# Designing a nanobody against a 2'-5' RNA ligase

The target is a 2'-5' RNA ligase from Candidatus Nomurabacteria, possibly a single domain of it.

Target sequence: MENKIAIDIALLLPDKMNKIICDLSNKIIPHADLKPYILNNVNYLPHISILVGTIKIGEVGIIKEKIEQIIKKYLPLKITFKNLITKNTKFPLLDIGNIEELINLRKEIVSLVSLDSDATKEMCFDVDISNGGVDFINNFKRDKFIEESFEFHTTLGLGDASFLNVELPIETVVNTIAICHLGYGCSCRKVLAKIVV

Starting nanobody, numbered sequentially along the chain: QVQLQESGGGLVQPGGSLRLSCAASGSIFKEYAEGWYRQTPGNQRELVATIYSDGKTYYADSLKGRFTISRENAENTVYLQMNSLKPEDTAIYYCKYVEDIDYFKLNDYWGQGTQVTVSS

This is the structural model for those sequences.
Amino acid sequence: MENKIAIDIALLLPDKMNKIICDLSNKIIPHADLKPYILNNVNYLPHISILVGTIKIGEVGIIKEKIEQIIKKYLPLKITFKNLITKNTKFPLLDIGNIEELINLRKEIVSLVSLDSDATKEMCFDVDISNGGVDFINNFKRDKFIEESFEFHTTLGLGDASFLNVELPIETVVNTIAICHLGYGCSCRKVLAKIVV
Amino acid sequence: QVQLQESGGGLVQPGGSLRLSCAASGSIFKEYAEGWYRQTPGNQRELVATIYSDGKTYYADSLKGRFTISRENAENTVYLQMNSLKPEDTAIYYCKYVEDIDYFKLNDYWGQGTQVTVSS
């Protein structure tokens, strides 16, 4: 039986934007009871999730090739972080919203690749991922097809960001899509494949 | 539902002190944090202080050193000790209780507020 892994097909941010986001993440007040989730440019990468699920590890190359065939239609893409969302969530985020270009990218990736919804903790980079994190992975595909329930964003981490002040909006250009191994907090822990446009 | 009752407000002279209390009642769920906000005339509500379930505290930078947030574990009550009060501290003070709902979600509850007036 070939090993399966939990992945995020995600946009990665340019270095300058990554630094801004990691600096914000480091200012989050960690949750009292949960393991910290703090972004960095090594193994807790800032990202914009497009599609989450599970695959056999041997399929990474095939999925990369399929994405390569279409990604130049979508990237490079200018995006705008519009809002900082800190209330009623343990996972503060920078909100992008459901812009048409990202919706269309997600729809095309869904048509090209088949991700499963059978994640277990052992398929994740961190086996100490919570049951809530595993449930997020397994429900992602269903929830994103209900277009009103989830907007594109970059998660800043796990904790309280109510003290943060950040000047918004911030524009950036994304030119990179990656297949990442998911871990704690549904973080992008390791780049398995990447395409720079 | 969590219900919050603030008390301890009133009129005080500049340089004086007040101790605000926020008593929580009703269906008490898992706490994430409790805090104090204030709203001055003509301005938006601003954060004053937060105390987390592990006892860690945070203060707005402009107020640090004069105000202290604390909690009495057995009483379901959070306090704001306000010292060296100034006329610009005049505001309605609101307590907030933050409920820990599940892995992703929190929920806020607010009190009705208590008036603090600093005037000679």
């Amino acid at each position: 039986m070939e090993n399966k892994i939990a992945i995020d097909i995600a946009l990665l941010l340019p270095d300058k934007m990554n630094k801004i986001i990691c600096d914000l993440s480091n200012k989050i007040i960690p949750h009292a009871d949960l393991k910290p989730y703090i972004l960095n440019n090594v193994n807790y990468l800032p990202h914009i999730s497009i599609l989450v699920g599970t695959i056999k590890i041997g399929e990474v190359g095939i999925i990369k090739e399929k994405i390569e065939q279409i990604i130049k239609k979508y990237l490079p893409l200018k995006i705008t972080f519009k809002n900082l969302i800190t209330k009623n969530t343990k996972f503060p985020l920078l909100d992008i919203g459901n812009i048409e270009e990202l919706i269309n990218l997600r729809k095309e990736i869904v048509s090209l690749v088949s991700l499963d919804s059978d994640a277990t903790k052992e398929m994740c980079f961190d086996v100490d991922i919570s049951n809530g994190g595993v449930d997020f992975i397994n429900n992602f595909k269903r929830d994103k097809f209900i277009e009103e329930s989830f907007e594109f964003h970059t998660t800043l981490g796990l904790g309280d960001a109510s003290f943060l002040n950040v000047e918004l909006p911030i524009e950036t250009v994304v030119n990179t899509i990656a297949i990442c191994h998911l871990g704690y907090g549904c973080s992008c822990r390791k780049v398995l494949a990447k395409i720079v446009v | 539902q969590v219900q919050l009752q603030e008390s301890g407000g009133g009129l005080v002279q500049p340089g004086g002190s007040l101790r605000l209390s926020c008593a929580a009642s009703g269906s008490i769920f898992k706490e994430y944090a409790e805090g104090w906000y204030r709203q001055t005339p003509g301005n938006q509500r601003e954060l004053v202080a937060t105390i987390y379930s592990d006892g860690k505290t945070y203060y707005a930078d402009s107020l640090k050193g004069r105000f202290t947030i604390s909690r009495e574990n057995a009483e379901n009550t959070v306090y704001l000790q306000m010292n060296s009060l100034k006329p610009e501290d005049t505001a309605i003070y609101y307590c907030k209780y933050v409920e820990d709902i599940d892995y992703f979600k929190l929920n806020d509850y607010w009190g009705q507020g208590t008036q603090v007036t600093v005037s000679s």

None of these binders has been made or assayed, and all structures and binding effects are computed.

## The CDR2 and CDR3 contacts

The first mutant combines D54Y and L106Y. The binder's Asp54, in CDR2, rests against the target's Ala32. Leu106, in CDR3, lies along the target's Asn88, Thr89 and Lys90, with a backbone-to-backbone hydrogen bond to Asn88. The mutant is predicted to bind far worse, and it has no reliable placement on the target. A tyrosine may be too bulky at either site, but the two effects cannot be separated.

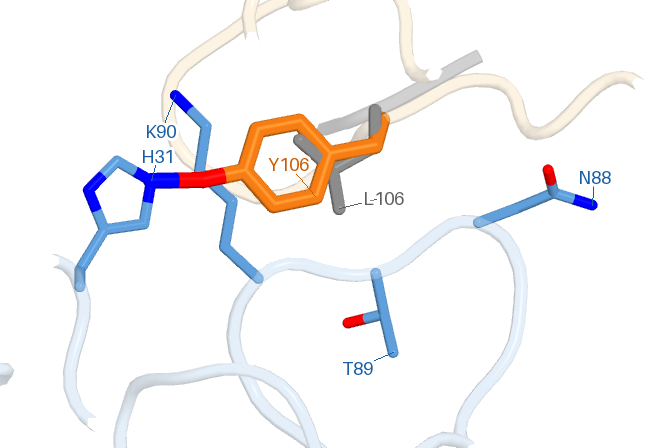
L106Y beside the target's His31, Asn88, Thr89 and Lys90, with the old side chain in gray, the new one in orange and target residues in blue. The close-ups each come from a single predicted structure, whose polar contacts are dashed; only those that persist from model to model count as bonds in the text.

T50V and D100P come next, together. Thr50 in CDR2 has no consistent contact with the target, while Asp100 in CDR3 forms a salt bridge with the target's Lys90 and sits near the like-charged Asp33. This pair also ranks far lower, again without a dependable binding arrangement. Proline removes the charge that pairs with Lys90 and restricts the loop's backbone, which could explain the loss, although Val50 may contribute.

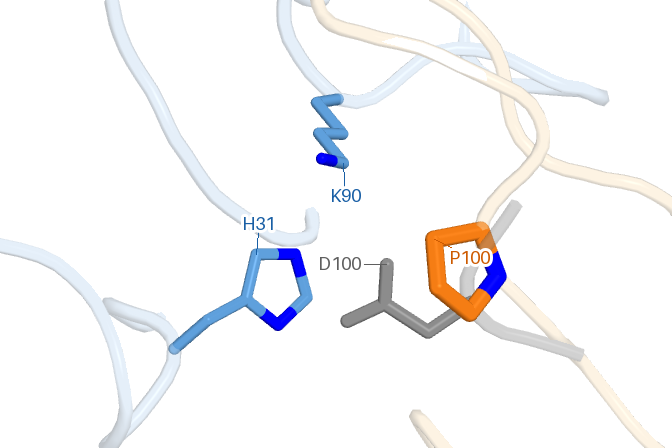
D100P near the target's His31 and Lys90.

D102A changes a CDR3 residue whose backbone hydrogen-bonds to the target's Lys90. The result is a large predicted loss, and the complex cannot be modelled with confidence. Alanine could make the same backbone bond, so that contact does not explain the outcome. The aspartate side chain may help shape the loop or complement the nearby positive charge.

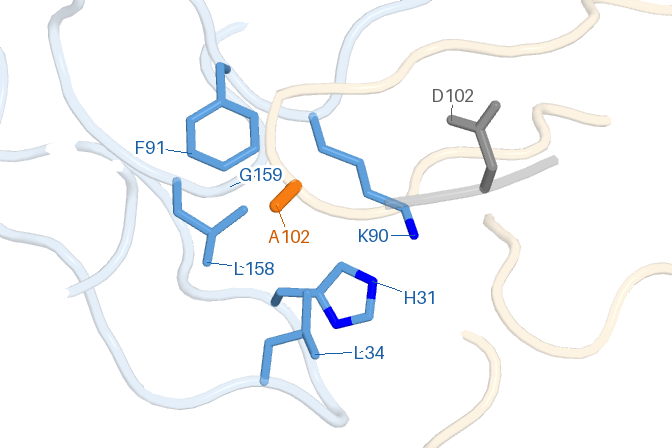
D102A laid onto the earlier design's pose, with the target's His31, Leu34, Lys90 and Phe91 among the residues drawn.

Y58Q replaces a CDR2 tyrosine that lies against the target's Ile29 and Phe163. This mutant is predicted to bind better and becomes the working design. Gln58 keeps both contacts, and two other binder residues join in: framework Leu47 meets the target's Ser162, and Thr50 meets Phe163. The slimmer, more flexible glutamine probably lets this face of the nanobody settle closer to the target.

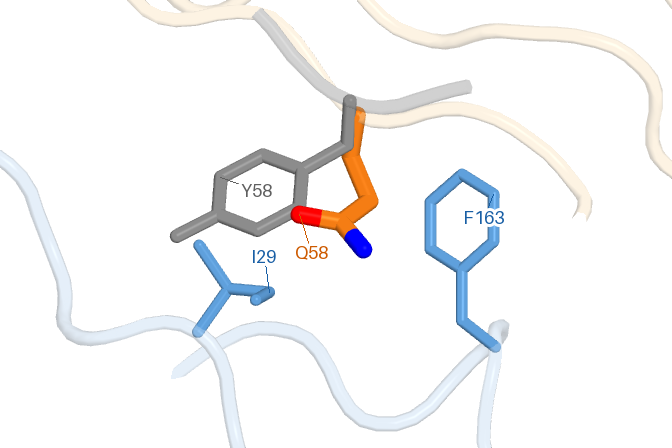
Y58Q with the target's Ile29 and Phe163.

## CDR3 along the Asn88 to Phe91 loop

Y103W and F104R are made together. The binder's Tyr103 touches the target's Leu34, Phe91, Ser130 and Gly132. Phe104 contacts Phe91, Gly132 and Phe136, and its backbone hydrogen-bonds to that of Lys90. The double mutant ranks higher, so both replacements join Gln58 in the working design.

Trp103 gives up Leu34 and Ser130 but covers Phe91, Gly132, Gly133 and Phe136, and it hydrogen-bonds to the backbone of Gly132. Arg104 keeps the bond to Lys90 and still lies against both phenylalanines. Glycines leave a helix backbone exposed, which plausibly suits a broad, flat indole with a hydrogen-bond donor, and arginine's long side chain can lie along aromatic rings. The gain belongs to the pair, since neither replacement is tried alone.

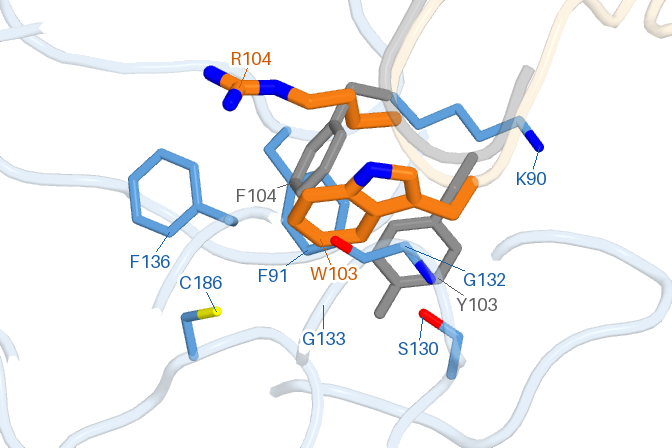
Y103W and F104R among target residues including Lys90, Phe91, Gly132, Gly133 and Phe136.

L106V shortens the leucine that runs along the target's Asn88, Thr89 and Lys90 and pairs with the Asn88 backbone. It is expected to give a weaker binder than the working design. Val106 still touches all three residues, but the backbone hydrogen bond is gone. A shorter side chain that branches next to the main chain may hold this stretch of CDR3 in a less suitable position.

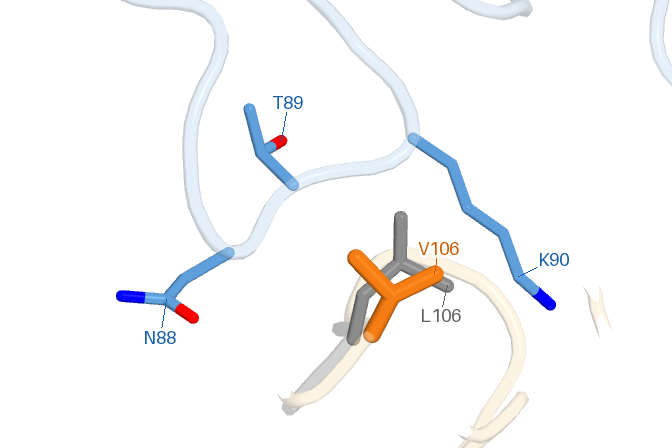
L106V against the target's Asn88, Thr89 and Lys90.

## CDR2 near Ile29, Asp160 and Phe163

The next mutant carries Y52S and D54M. The binder's Tyr52 packs against the target's Ile29 and Asp160 and hydrogen-bonds to Asp160, while Asp54 touches Ala32. The combination is predicted to be very harmful. The nanobody shifts, with Ser52 hydrogen-bonding to the target's Asp33 and Met54 resting against it. The binder's Lys96 gains a salt bridge to Asp160, but Leu47 loses Ser162 and Phe163, and Thr50 also loses Phe163. Serine is probably too short to bridge Ile29 and Asp160, though methionine's share in the loss is unknown.

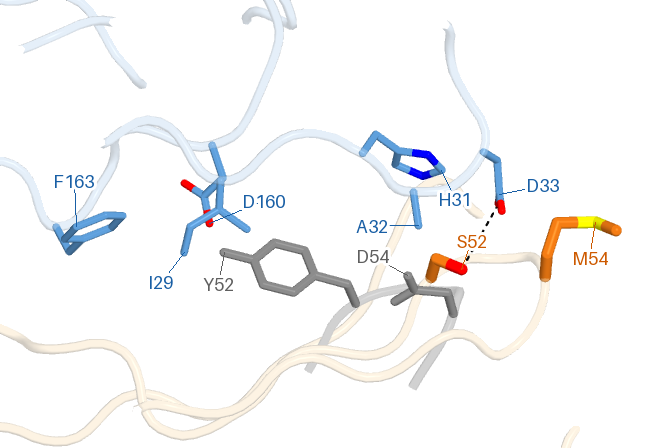
Y52S and D54M with the target's Ile29, Ala32, Asp33 and Asp160 among the residues drawn.

Y52H changes the same tyrosine, with its contacts to Ile29 and Asp160, and comes with N107L at a CDR3 position that only grazes the target's Asn88. This mutant ranks far below the working design. Leu107 makes fuller contact with Asn88, but His52 merely brushes Asp33. The smaller ring seems unable to do tyrosine's job, although a cost from Leu107 cannot be excluded.

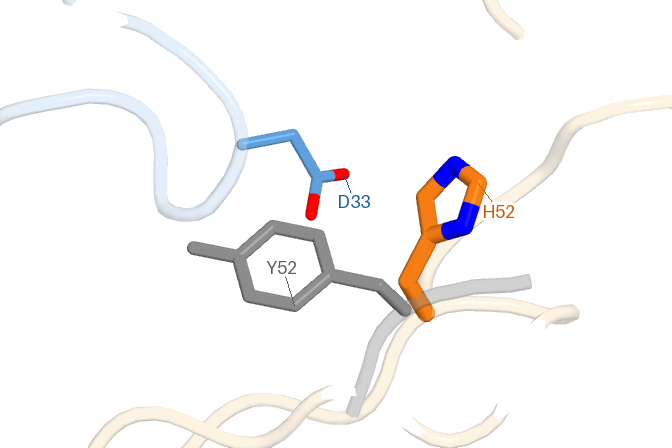
Y52H near the target's Asp33, with the old binder laid onto the new pose.

T50S and Y59L alter two CDR2 residues near the target's Phe163: Thr50 now packs against it, and Tyr59 touches it only lightly. Together they bring a large predicted loss. Neither new residue keeps a steady contact, and the nanobody moves. Its Arg45 reaches Phe163 and its Lys96 pairs with Asp160, while Tyr32 leaves the target's His31 and Leu47 leaves Ser162 and Phe163. Threonine's methyl group or the Tyr59 ring may help seat this face of the binder.

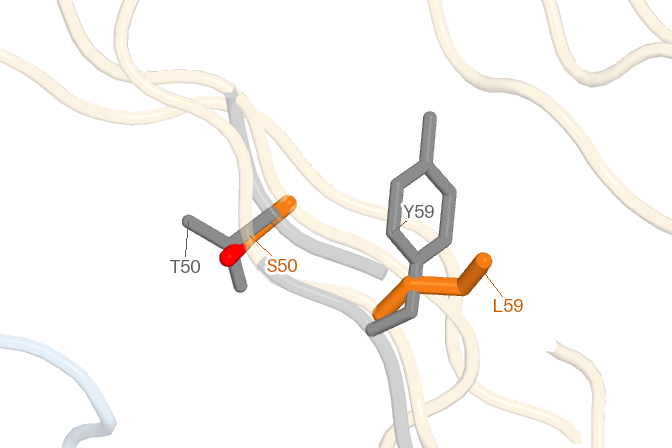
T50S and Y59L with the old binder laid onto the new pose and no target residue close enough to draw.

## The tip of CDR3

W103H replaces the tryptophan that spans the target's Phe91, Gly132, Gly133 and Phe136 and hydrogen-bonds to the Gly132 backbone. The mutant is predicted to bind worse. His103 preserves the hydrogen bond and the contact with Gly132, but loses the other three residues. This suggests that the hydrogen bond is only part of tryptophan's value, and that the area of its ring matters too.

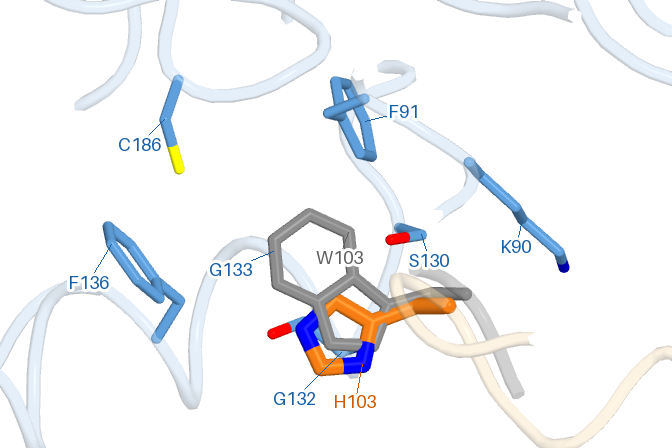
W103H with target residues including Phe91, Gly132, Gly133 and Phe136.

D102T returns to the aspartate whose backbone bonds to the target's Lys90. It ranks lower than the working design. Thr102 retains that bond, so the contacts offer no explanation. Taken with the alanine mutant, the result suggests a role for aspartate's charge or its influence on loop shape.

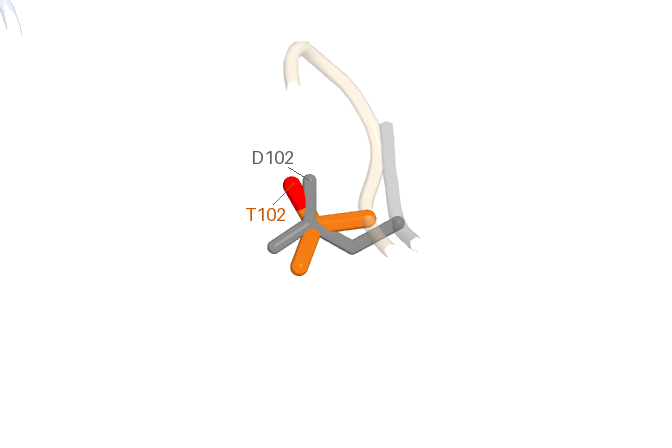
D102T, with no target residue near enough to be drawn.

## Around the Tyr52 site

T50K puts a long, charged side chain where threonine contacts the target's Phe163. The mutant is expected to be a much weaker binder, and no convincing complex emerges. Lysine probably fits poorly beside the aromatic ring, even with the target's acidic Asp160 in the neighbourhood.

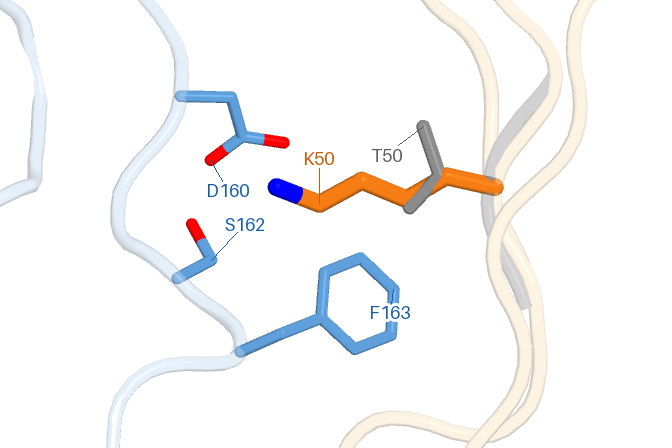
T50K laid onto the earlier design's pose, near the target's Asp160, Ser162 and Phe163.

Y52F removes only the hydroxyl from the tyrosine that contacts the target's Ile29 and hydrogen-bonds to Asp160. The replacement is predicted to be very harmful. Phe52 still touches Asp160 but loses the hydrogen bond and Ile29, and Thr50 comes away from Phe163. New contacts do not compensate: the binder's Tyr32 touches Lys90, Ser53 hydrogen-bonds to His31, and Asp54 to the Ala32 backbone. This single replacement is the clearest evidence that the hydroxyl matters, probably by anchoring CDR2 on Asp160.

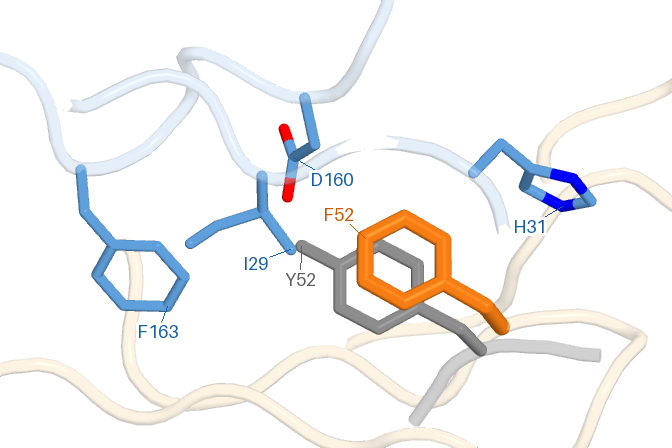
Y52F with the target's Ile29, His31, Asp160 and Phe163.

S53G removes a CDR2 side chain that makes only glancing contact with the target's Ala32 and Asp33. The outcome is a predicted loss, and Gly53 has no stable contact. Such light contacts hardly explain the result; glycine may instead loosen the loop next to Tyr52.

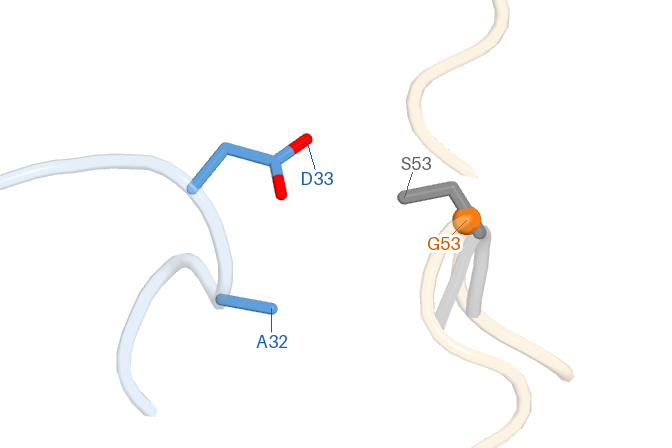
S53G beside the target's Ala32 and Asp33.

Y52L and L106F change both loops at once. Tyr52 holds the target's Ile29 and Asp160, while Leu106 lines Asn88 to Lys90 and bonds to the Asn88 backbone. This mutant is predicted to bind far worse. The nanobody repositions, leaving Leu52 on Ala32 and Phe106 on His31 and Lys90. The binder's Tyr32, Tyr37 and Gln44 find new partners in the Ala32 backbone, Phe163 and Asn165, respectively, but Tyr32 loses His31, Leu47 loses Ser162 and Thr50 loses Phe163. Both replaced positions give up their hydrogen bonds, so either could be responsible.

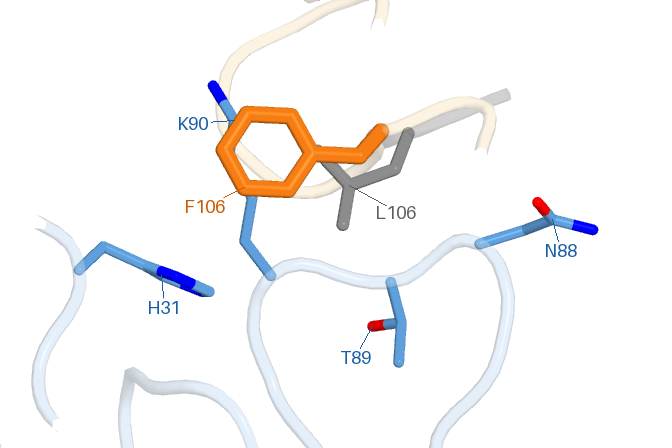
L106F with the target's His31, Asn88, Thr89 and Lys90.

## The resulting interface

The best design carries Y58Q, Y103W and F104R. It ranks far higher than the starting nanobody, and its interface is predicted with confidence.

Final sequence: QVQLQESGGGLVQPGGSLRLSCAASGSIFKEYAEGWYRQTPGNQRELVATIYSDGKTQYADSLKGRFTISRENAENTVYLQMNSLKPEDTAIYYCKYVEDIDWRKLNDYWGQGTQVTVSS

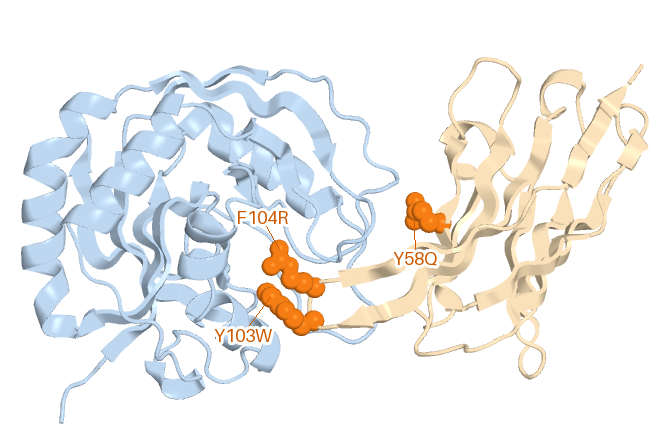
The whole final complex, with the target in pale blue, the binder in pale orange and the side chains that differ from the start as orange spheres.

The predictions favor a binder that holds two areas of this target. In one, CDR2 needs the ring and hydroxyl of Tyr52 to bridge the target's Ile29 and Asp160. Gln58, the small Thr50 and framework Leu47 gather around the target's Phe163, with glutamine preferred to tyrosine at 58.

In the other, CDR3 follows the target's Asn88 to Phe91 loop through backbone hydrogen bonds from positions 102, 104 and 106, with Asp100 pairing with Lys90. The predictions favor aspartate at 102, leucine at 106, and a broad ring with a hydrogen-bond donor at 103, where tryptophan, alongside Arg104, covers the target's Phe91, Gly132, Gly133 and Phe136.

They argue against removing the Tyr52 hydroxyl, placing lysine at 50 or glycine at 53, swapping Asp102 for alanine or threonine, and shrinking Trp103 or Leu106. Aromatics at 106 and proline at 100 also look risky, though they appear only in double mutants. New contacts gained when the nanobody shifts never make up for the predicted loss of its established ones.